Client: The target is a kinase from Bacilli, and the chain may be only one domain of it.
Target sequence: MADLNIGEIVTGIYKTGKYVGEITAVKPQHYLVKVKAVLKHPQQGDLHMPKQAEVPLFHQRRALALHEQTNIPANMVKKFEGPVPDYQESLLLSLKDLKDELSNLETDWAEKSLRCLEDLASEYQ
Starting binder sequence: GEADEDPFFADPDEDPIAYYKQALPMLKFLIVIAGENDPDYEEYKEYYRETKKILKKLEREANQ

This is the structural model for those sequences.
Amino acid sequence: MADLNIGEIVTGIYKTGKYVGEITAVKPQHYLVKVKAVLKHPQQGDLHMPKQAEVPLFHQRRALALHEQTNIPANMVKKFEGPVPDYQESLLLSLKDLKDELSNLETDWAEKSLRCLEDLASEYQ
Amino acid sequence: GEADEDPFFADPDEDPIAYYKQALPMLKFLIVIAGENDPDYEEYKEYYRETKKILKKLEREANQ
Repeated sequence: MADLNIGEIVTGIYKTGKYVGEITAVKPQHYLVKVKAVLKHPQQGDLHMPKQAEVPLFHQRRALALHEQTNIPANMVKKFEGPVPDYQESLLLSLKDLKDELSNLETDWAEKSLRCLEDLASEYQ
Repeated sequence: GEADEDPFFADPDEDPIAYYKQALPMLKFLIVIAGENDPDYEEYKEYYRETKKILKKLEREANQ
């Protein structure tokens, strides 16, 4: 059941990324959320084949941009308490955190993911 | 740079069952990748359980 309102600041999960955003529309089973910050950068690779490098298409997945809007199922949206981080700072920090985690792994999947993130980092500049 | 869109995410306004079907593998991916040491691990598991229940209910209602 949707119990949040337009204008509320929330967290939401979208294609493995976690964001802070503002609700801009309320629908029966989901919210339209406008991105304000990135808490967790999206994972790379195939969503159906976690931690696998040898897949038909190894997806390079960018974080949603500032003010980009997307639909998120209501059960994956929660009220966010506290100050909203700066978008650019949060994007780069979330990217760094993910790269650090992957660098501790010695798998082909982690290496491929790191290469995707390096390409994305150049785009974020 | 190149933007990669995952083509399997349905529009929840048009087909909520398909959307939830696609959300389950995403949540499973997050659970597997995160592992017990990630502070969001329990959150991802809760979302997975809730999403399964919602999908099961929607599928049952669609078949009634």
Every verdict and structure here is computed; none of it has been measured in a laboratory. The first mutant carries Glu50 to His, in the binder's second helix. What does Glu50 do, and what does the mutation change?

Consultant: Glu50 sits at the edge of the interface, with only a light touch on the target's Asn75. Predicted affinity stays about level, so the starting sequence remains the best design so far. His50 makes fuller contact with Asn75, but one more contact at the rim probably adds little.

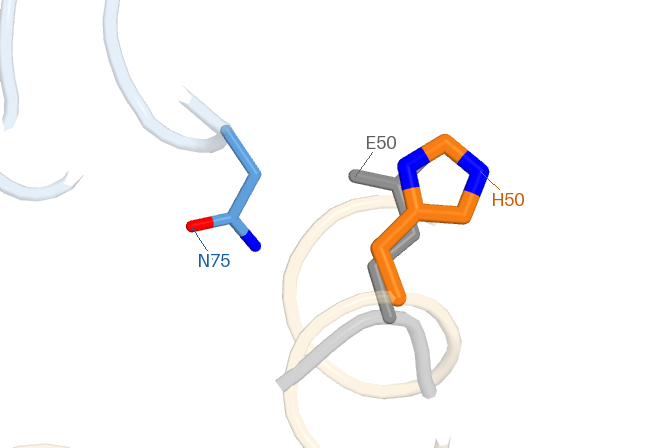
Glu50 to His on the binder, with the old side chain in gray, the new one in orange and the target's Asn75 in blue. Here and below, any dashes link polar atoms that lie close in one sampled model; the text follows the consensus of the predictions, so the two can differ.

Client: Next is Phe29 to Leu, in the first helix. What does the phenylalanine hold on to?

Consultant: Phe29 is buried against the target's Thr16, Gln43, Leu47 and Pro50. The calculation disfavors the mutation, and the starting sequence stays in place. Leu29 keeps Gln43 and Pro50 and picks up Lys51, but loses Thr16 and Leu47. Nearby, the binder's Met26 also lets go of Leu47. Leucine is smaller and has no aromatic ring, so it probably fills this site less well.

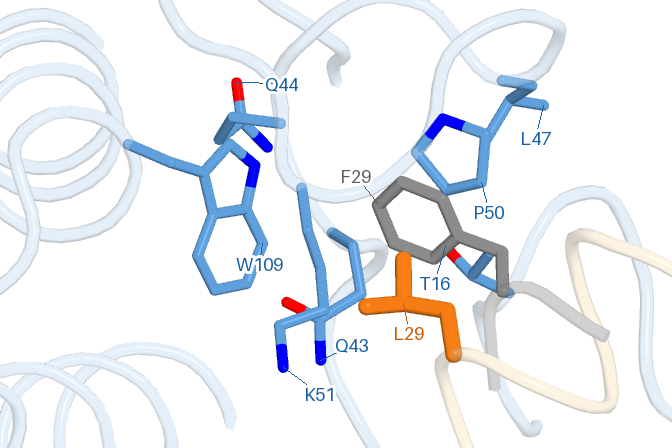
Phe29 to Leu on the binder, shown with the target's Thr16, Gln43, Gln44, Leu47, Pro50, Lys51 and Trp109.

Client: What about Tyr44 to Ala, in the second helix?

Consultant: In the starting design, Tyr44 only grazes the target's Ile13 and Lys40. Even so, the mutant scores below the best design so far, which is unchanged. Ala44 reaches nothing on the target, and Met26 again loses Leu47. The likely reason is the removal of a large aromatic side chain, which leaves less surface to cover Ile13.

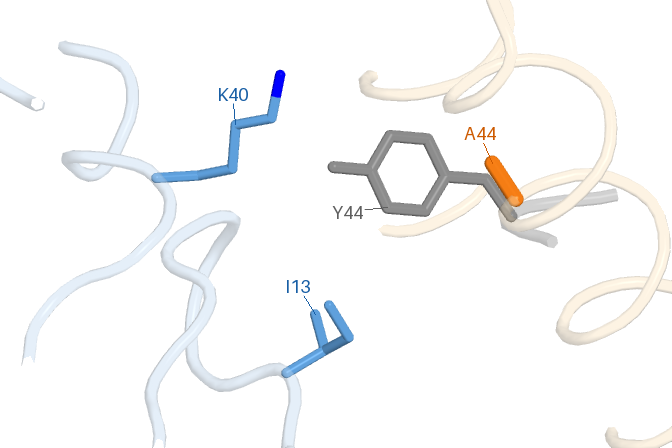
Tyr44 to Ala on the binder, shown with the target's Ile13 and Lys40.

Client: Back to position 29, this time Phe29 to Met. Methionine is long and flexible. Does it replace the ring?

Consultant: The phenylalanine has the same four partners as before: Thr16, Gln43, Leu47 and Pro50. With methionine, predicted affinity falls, and the mutation is not kept. Met29 holds Gln43 and Pro50 but, like leucine, gives up Thr16 and Leu47. Contacts made by the binder's Pro12, Met26 and Val32 thin out too. Two non-aromatic side chains now fall short here, which suggests that the flat ring matters.

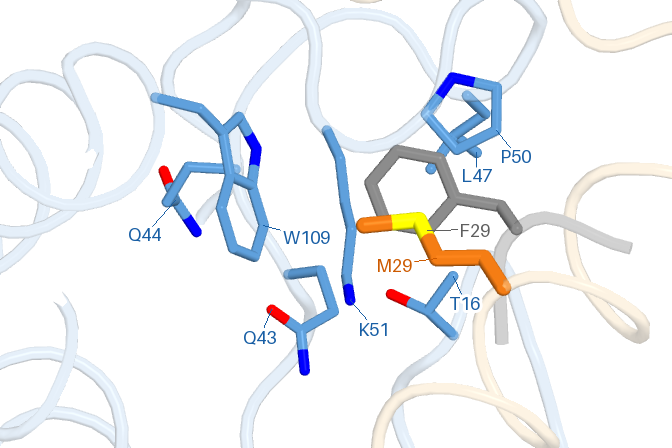
Phe29 to Met on the binder, shown with the target's Thr16, Gln43, Gln44, Leu47, Pro50, Lys51 and Trp109.

Client: Then Glu50 to Asn, at the position where histidine was tried. What happens without the charge?

Consultant: Glu50 still has just its light touch on the target's Asn75. The mutant ranks level with the best design so far, which carries on unchanged. Asn50 touches Asn75 just as lightly. As with histidine, losing the negative charge seems to cost little at this spot.

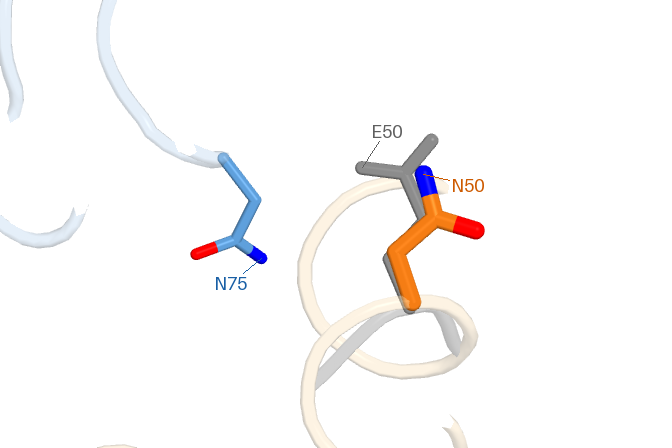
Glu50 to Asn on the binder, shown with the target's Asn75.

Client: Now Ile33 to Val, in the first helix. What does the isoleucine cover?

Consultant: It lies against the target's Gln43, Lys51 and Trp109. The mutant ranks higher, so Val33 is carried forward and the best design so far now includes it. Val33 keeps Lys51 and Trp109 and drops Gln43. Elsewhere, the binder's Tyr20 gains Gln29 and Tyr44 makes firmer contact with Ile13, while Met26 loses Leu47. Valine is slightly smaller but still greasy, so it may simply fit better beside the tryptophan; the contact changes alone don't settle it.

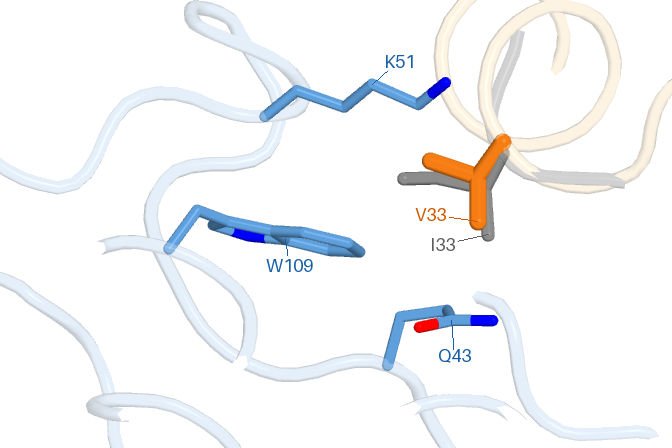
Ile33 to Val on the binder, shown with the target's Gln43, Lys51 and Trp109.

Client: On that Val33 background, take Glu5 to Ile, in the loop near the start of the binder. Is there anything for it to grip?

Consultant: Glu5 has only marginal contact with the target's His59 and Gln60. The predicted effect is neutral, and the mutation is not adopted. Ile5 has no lasting contact with the target. With so little at stake before or after, this end of the loop is probably a minor contributor.

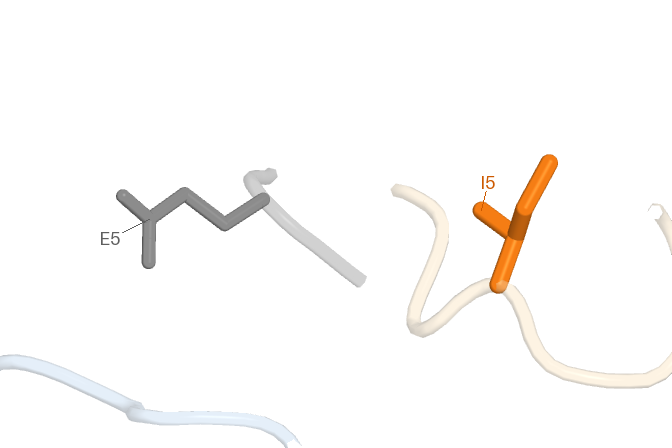
Glu5 to Ile on the binder, with the old binder laid onto the new pose and no target residue close enough to be drawn.

Client: And Pro7 to Ala, two residues further along the same loop?

Consultant: Pro7 rests on the target's His59. The swap leaves the ranking about where it is, and proline stays. Ala7 loses His59 and only brushes Lys15. Tyr20 also loses its side-chain hydrogen bond to the backbone of Gln29, along with its packing there. Those losses look unfavorable, yet the calculation registers no clear penalty, and the contacts don't explain why.

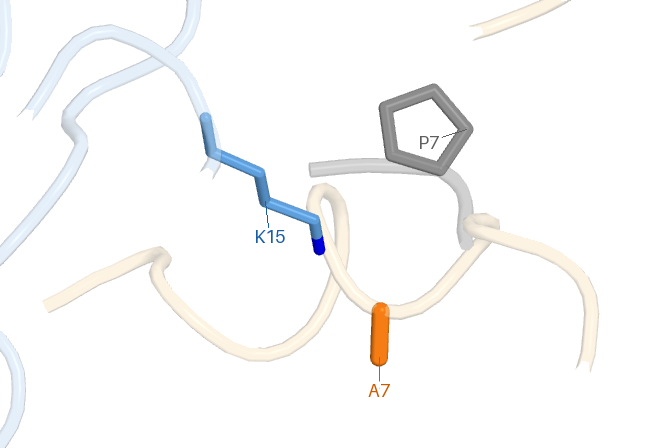
Pro7 to Ala on the binder, with the old binder laid onto the new pose and the target's Lys15 shown.

Client: Glu46 to Arg reverses a charge in the second helix. Does the target notice?

Consultant: Glu46 has no settled partner on the target. The mutant scores neither clearly above nor clearly below the best design so far, so glutamate is retained. Arg46 ends up near the target's Lys78, positive beside positive, and the neighboring Tyr47 loses its contact with that lysine. Such a pairing is normally unwelcome, but here it is probably too exposed to weigh much.

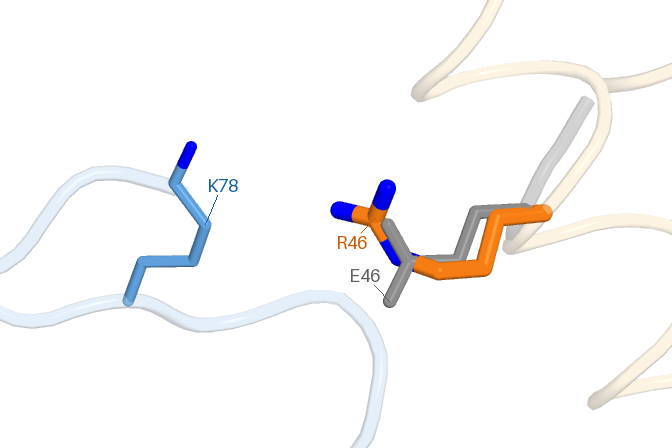
Glu46 to Arg on the binder, shown with the target's Lys78.

Client: The same kind of reversal at position 50, then: Glu50 to Arg. Histidine and asparagine are both neutral in outcome there. Is arginine?

Consultant: The glutamate it replaces still just skims the target's Asn75. This time the predicted effect is negative, and Glu50 stays. Arg50 does make fuller contact with Asn75, but Phe29 loses Asp46 and Val32 loses Lys51. Since two side chains without the negative charge are tolerated, the trouble may be the added positive charge, facing a target surface with many lysines.

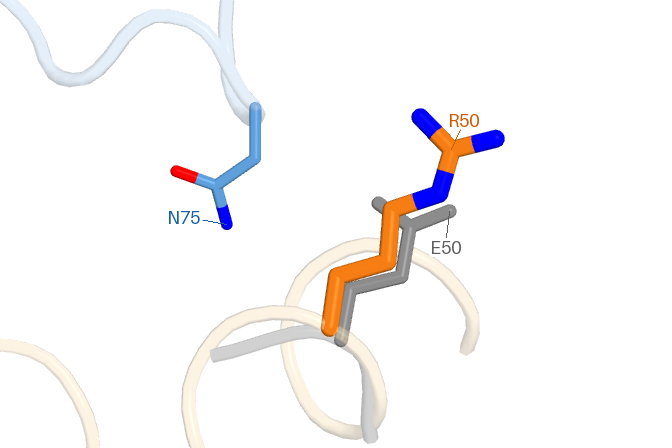
Glu50 to Arg on the binder, shown with the target's Asn75.

Client: Position 29 again, with Phe29 to Trp. This keeps an aromatic side chain and makes it bigger. What is the phenylalanine touching by now?

Consultant: In the best design so far, Phe29 meets the target's Gln43, Asp46, Leu47 and Pro50. Tryptophan is strongly disfavored by the calculation: the mutant falls far below, and Phe29 remains. Trp29 keeps Gln43, Leu47 and Pro50 and reaches Trp109, so it is not short of contacts. Around it, though, Tyr20, Met26 and Val32 each lose one. The larger ring system is probably too big for the space, which makes phenylalanine the best of the four side chains seen here.

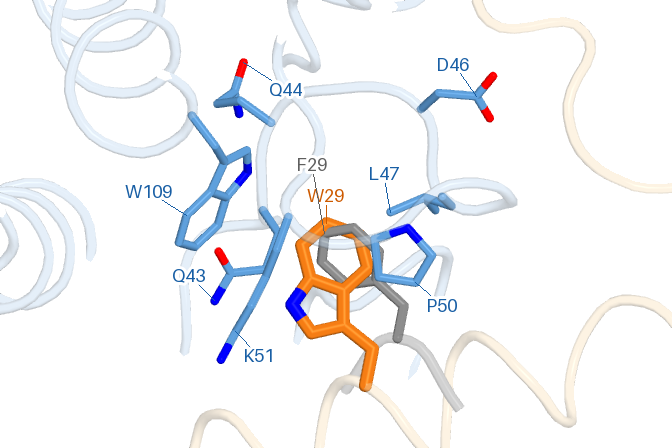
Phe29 to Trp on the binder, shown with the target's Gln43, Gln44, Asp46, Leu47, Pro50, Lys51 and Trp109.

Client: Leu27 to Met, also in the first helix, trades one greasy side chain for another. Is it interchangeable?

Consultant: Leu27 sits against the target's Met76. The mutant ranks lower, and leucine is kept. Met27 still touches Met76, and Tyr44 even gains a hydrogen bond to Lys40, so the contacts don't account for the drop. One possibility is that the floppier methionine pays more to be held in place.

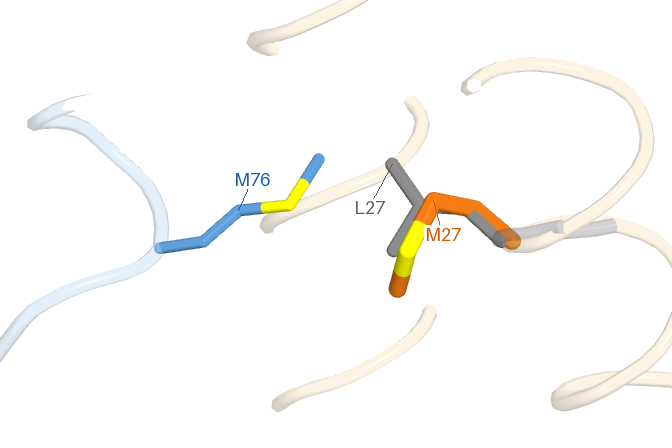
Leu27 to Met on the binder, shown with the target's Met76.

Client: Asp13 to Leu, in the loop before the first helix, removes a charge altogether. What does the aspartate do?

Consultant: Asp13 forms a salt bridge with the target's Lys27 and a hydrogen bond to His30. Despite that, predicted affinity barely moves, and the aspartate stays. Leu13 loses both polar links and lies against Asn71 instead. Phe29 gains Trp109 and Phe9 gains Leu47, while Tyr20 gives up Gln29. New greasy contact may offset the lost charge pairing.

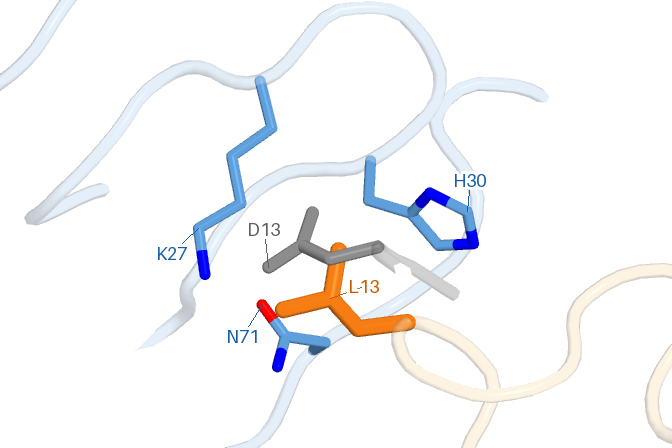
Asp13 to Leu on the binder, shown with the target's Lys27, His30 and Asn71.

Client: Asp40 to Glu, at the second helix, keeps the charge but lengthens the side chain. Does length matter?

Consultant: Asp40 has salt bridges with the target's Lys18 and Lys40. The change makes no real difference to the ranking, and the best design so far stands. Glu40 keeps the salt bridge with Lys18 and stays against Lys40, while the binder's Glu43 loses its own link to Lys18. The negative charge is preserved, which probably explains the even result.

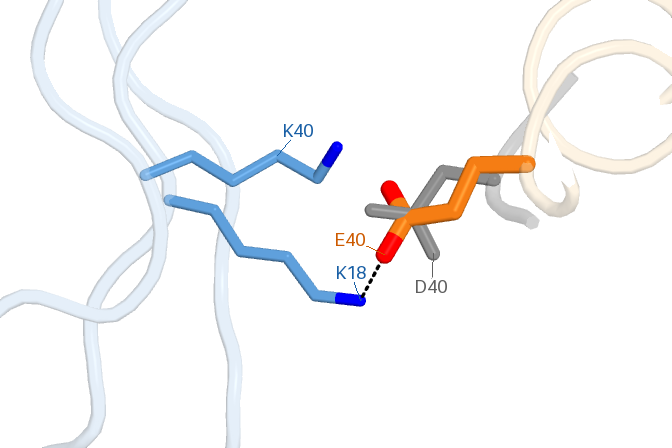
Asp40 to Glu on the binder, shown with the target's Lys18 and Lys40.

Client: Val33 to Gln puts a polar side chain where valine now sits. Can it do the same job?

Consultant: Val33 lies against the target's Lys51 and Trp109. The glutamine mutant scores below the best design so far, and valine holds its place. Gln33 forms a hydrogen bond to Lys51 and still touches Trp109, but Tyr20 loses Gln29 and Pro12 loses Asn71. A polar side chain is probably a poorer partner for the tryptophan, and the new hydrogen bond doesn't make up for it.

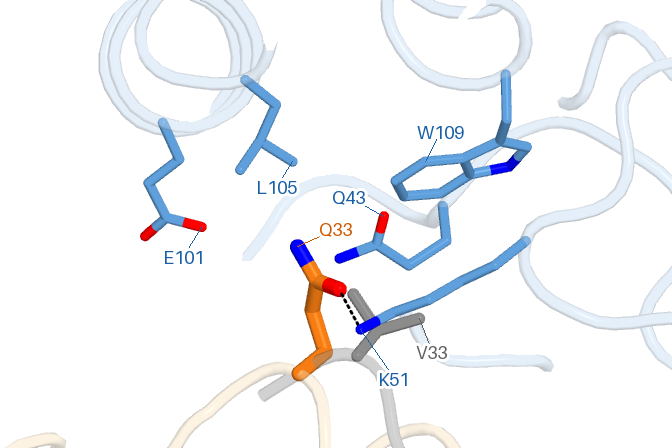
Val33 to Gln on the binder, shown with the target's Gln43, Lys51, Glu101, Leu105 and Trp109.

Client: Tyr19 to Val, early in the first helix, gives up a large aromatic side chain. What goes with it?

Consultant: Tyr19's side chain hydrogen-bonds to the backbone of the target's Asn71 and Ile72, and it also covers Pro73. The calculation favors the valine mutant, so Val19 joins Val33 in the best design so far. Val19 touches His30, Asn71 and Pro73, and the whole binder sits differently. Its loop gains backbone hydrogen bonds from Asp11 to Asn71 and from Pro12 to His30, while Asp6 loses its salt bridge with Arg61. The smaller side chain may let the loop come closer.

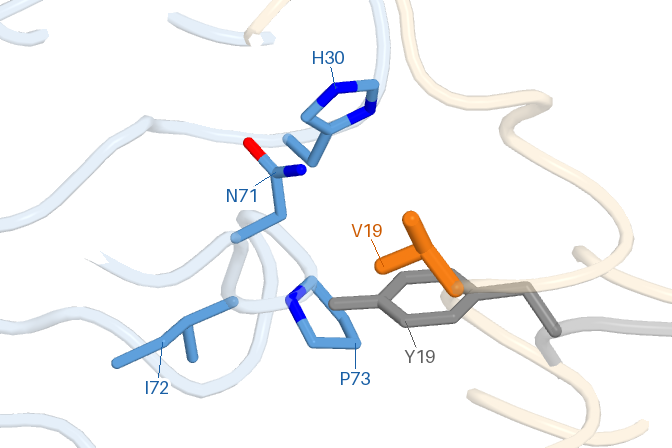
Tyr19 to Val on the binder, shown with the target's His30, Asn71, Ile72 and Pro73.

Client: With Val19 in place, Asp13 to Ser revisits the loop. Does the aspartate matter now?

Consultant: Asp13 again has its salt bridge with the target's Lys27. Here predicted affinity falls, and the aspartate stays. Ser13 only skims Asn71. The binder's Glu14 takes over the salt bridge with Lys27, but the backbone hydrogen bonds from Asp11 and Pro12 disappear. Serine offers neither the charge of aspartate nor the greasy bulk of leucine, which may be why it does worse, though leucine is tried before Val19 arrives.

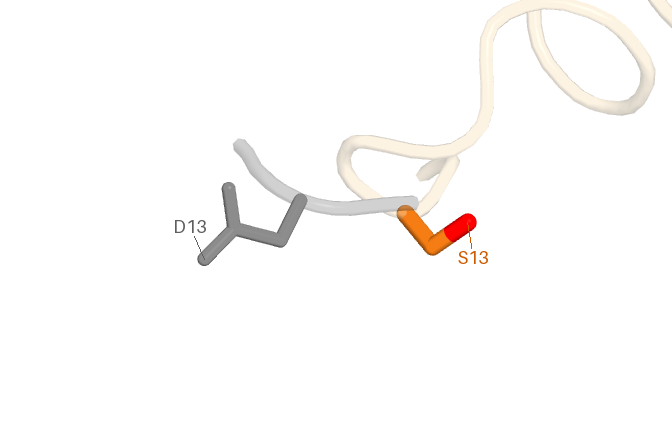
Asp13 to Ser on the binder, with the old binder laid onto the new pose and no target residue close enough to be drawn.

Client: Which design finishes on top?

Consultant: The one with Ile33 to Val and Tyr19 to Val. It ranks far higher than the starting design, and its predicted interface is confident.
Final binder sequence: GEADEDPFFADPDEDPIAVYKQALPMLKFLIVVAGENDPDYEEYKEYYRETKKILKKLEREANQ

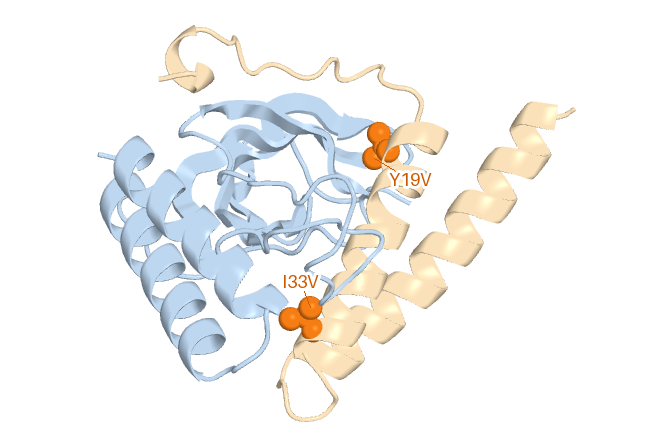
The whole final complex, with the target in pale blue, the binder in pale orange and the side chains that differ from the start as orange spheres.

Client: What does this target want from a binder?

Consultant: The predictions favor a greasy first helix. Position 29 wants phenylalanine: leucine and methionine fall short, and tryptophan is much worse. Position 33, beside the target's Lys51 and Trp109, favors valine over isoleucine, and glutamine does worse than valine. Position 19 favors valine over tyrosine, and position 27 favors leucine over methionine. In the second helix, Tyr44 is worth keeping over alanine.

Charge calls for more care. Position 40 suits an acid, aspartate or glutamate, facing lysines. At position 13, aspartate is a sound choice; leucine ranks level on the earlier background, and serine loses ground on the later one. Position 50 accepts glutamate, histidine or asparagine, but arginine is best avoided. In the final model, the loop at positions 10 to 12 also contributes backbone hydrogen bonds to Gln69, Asn71 and His30, so mutations that disturb it are a risk.

Positions 5, 7 and 46 look forgiving in the single mutation tried at each. The broader lesson is that more contacts don't guarantee a better prediction: Trp29 and Arg50 both gain some and still rank lower.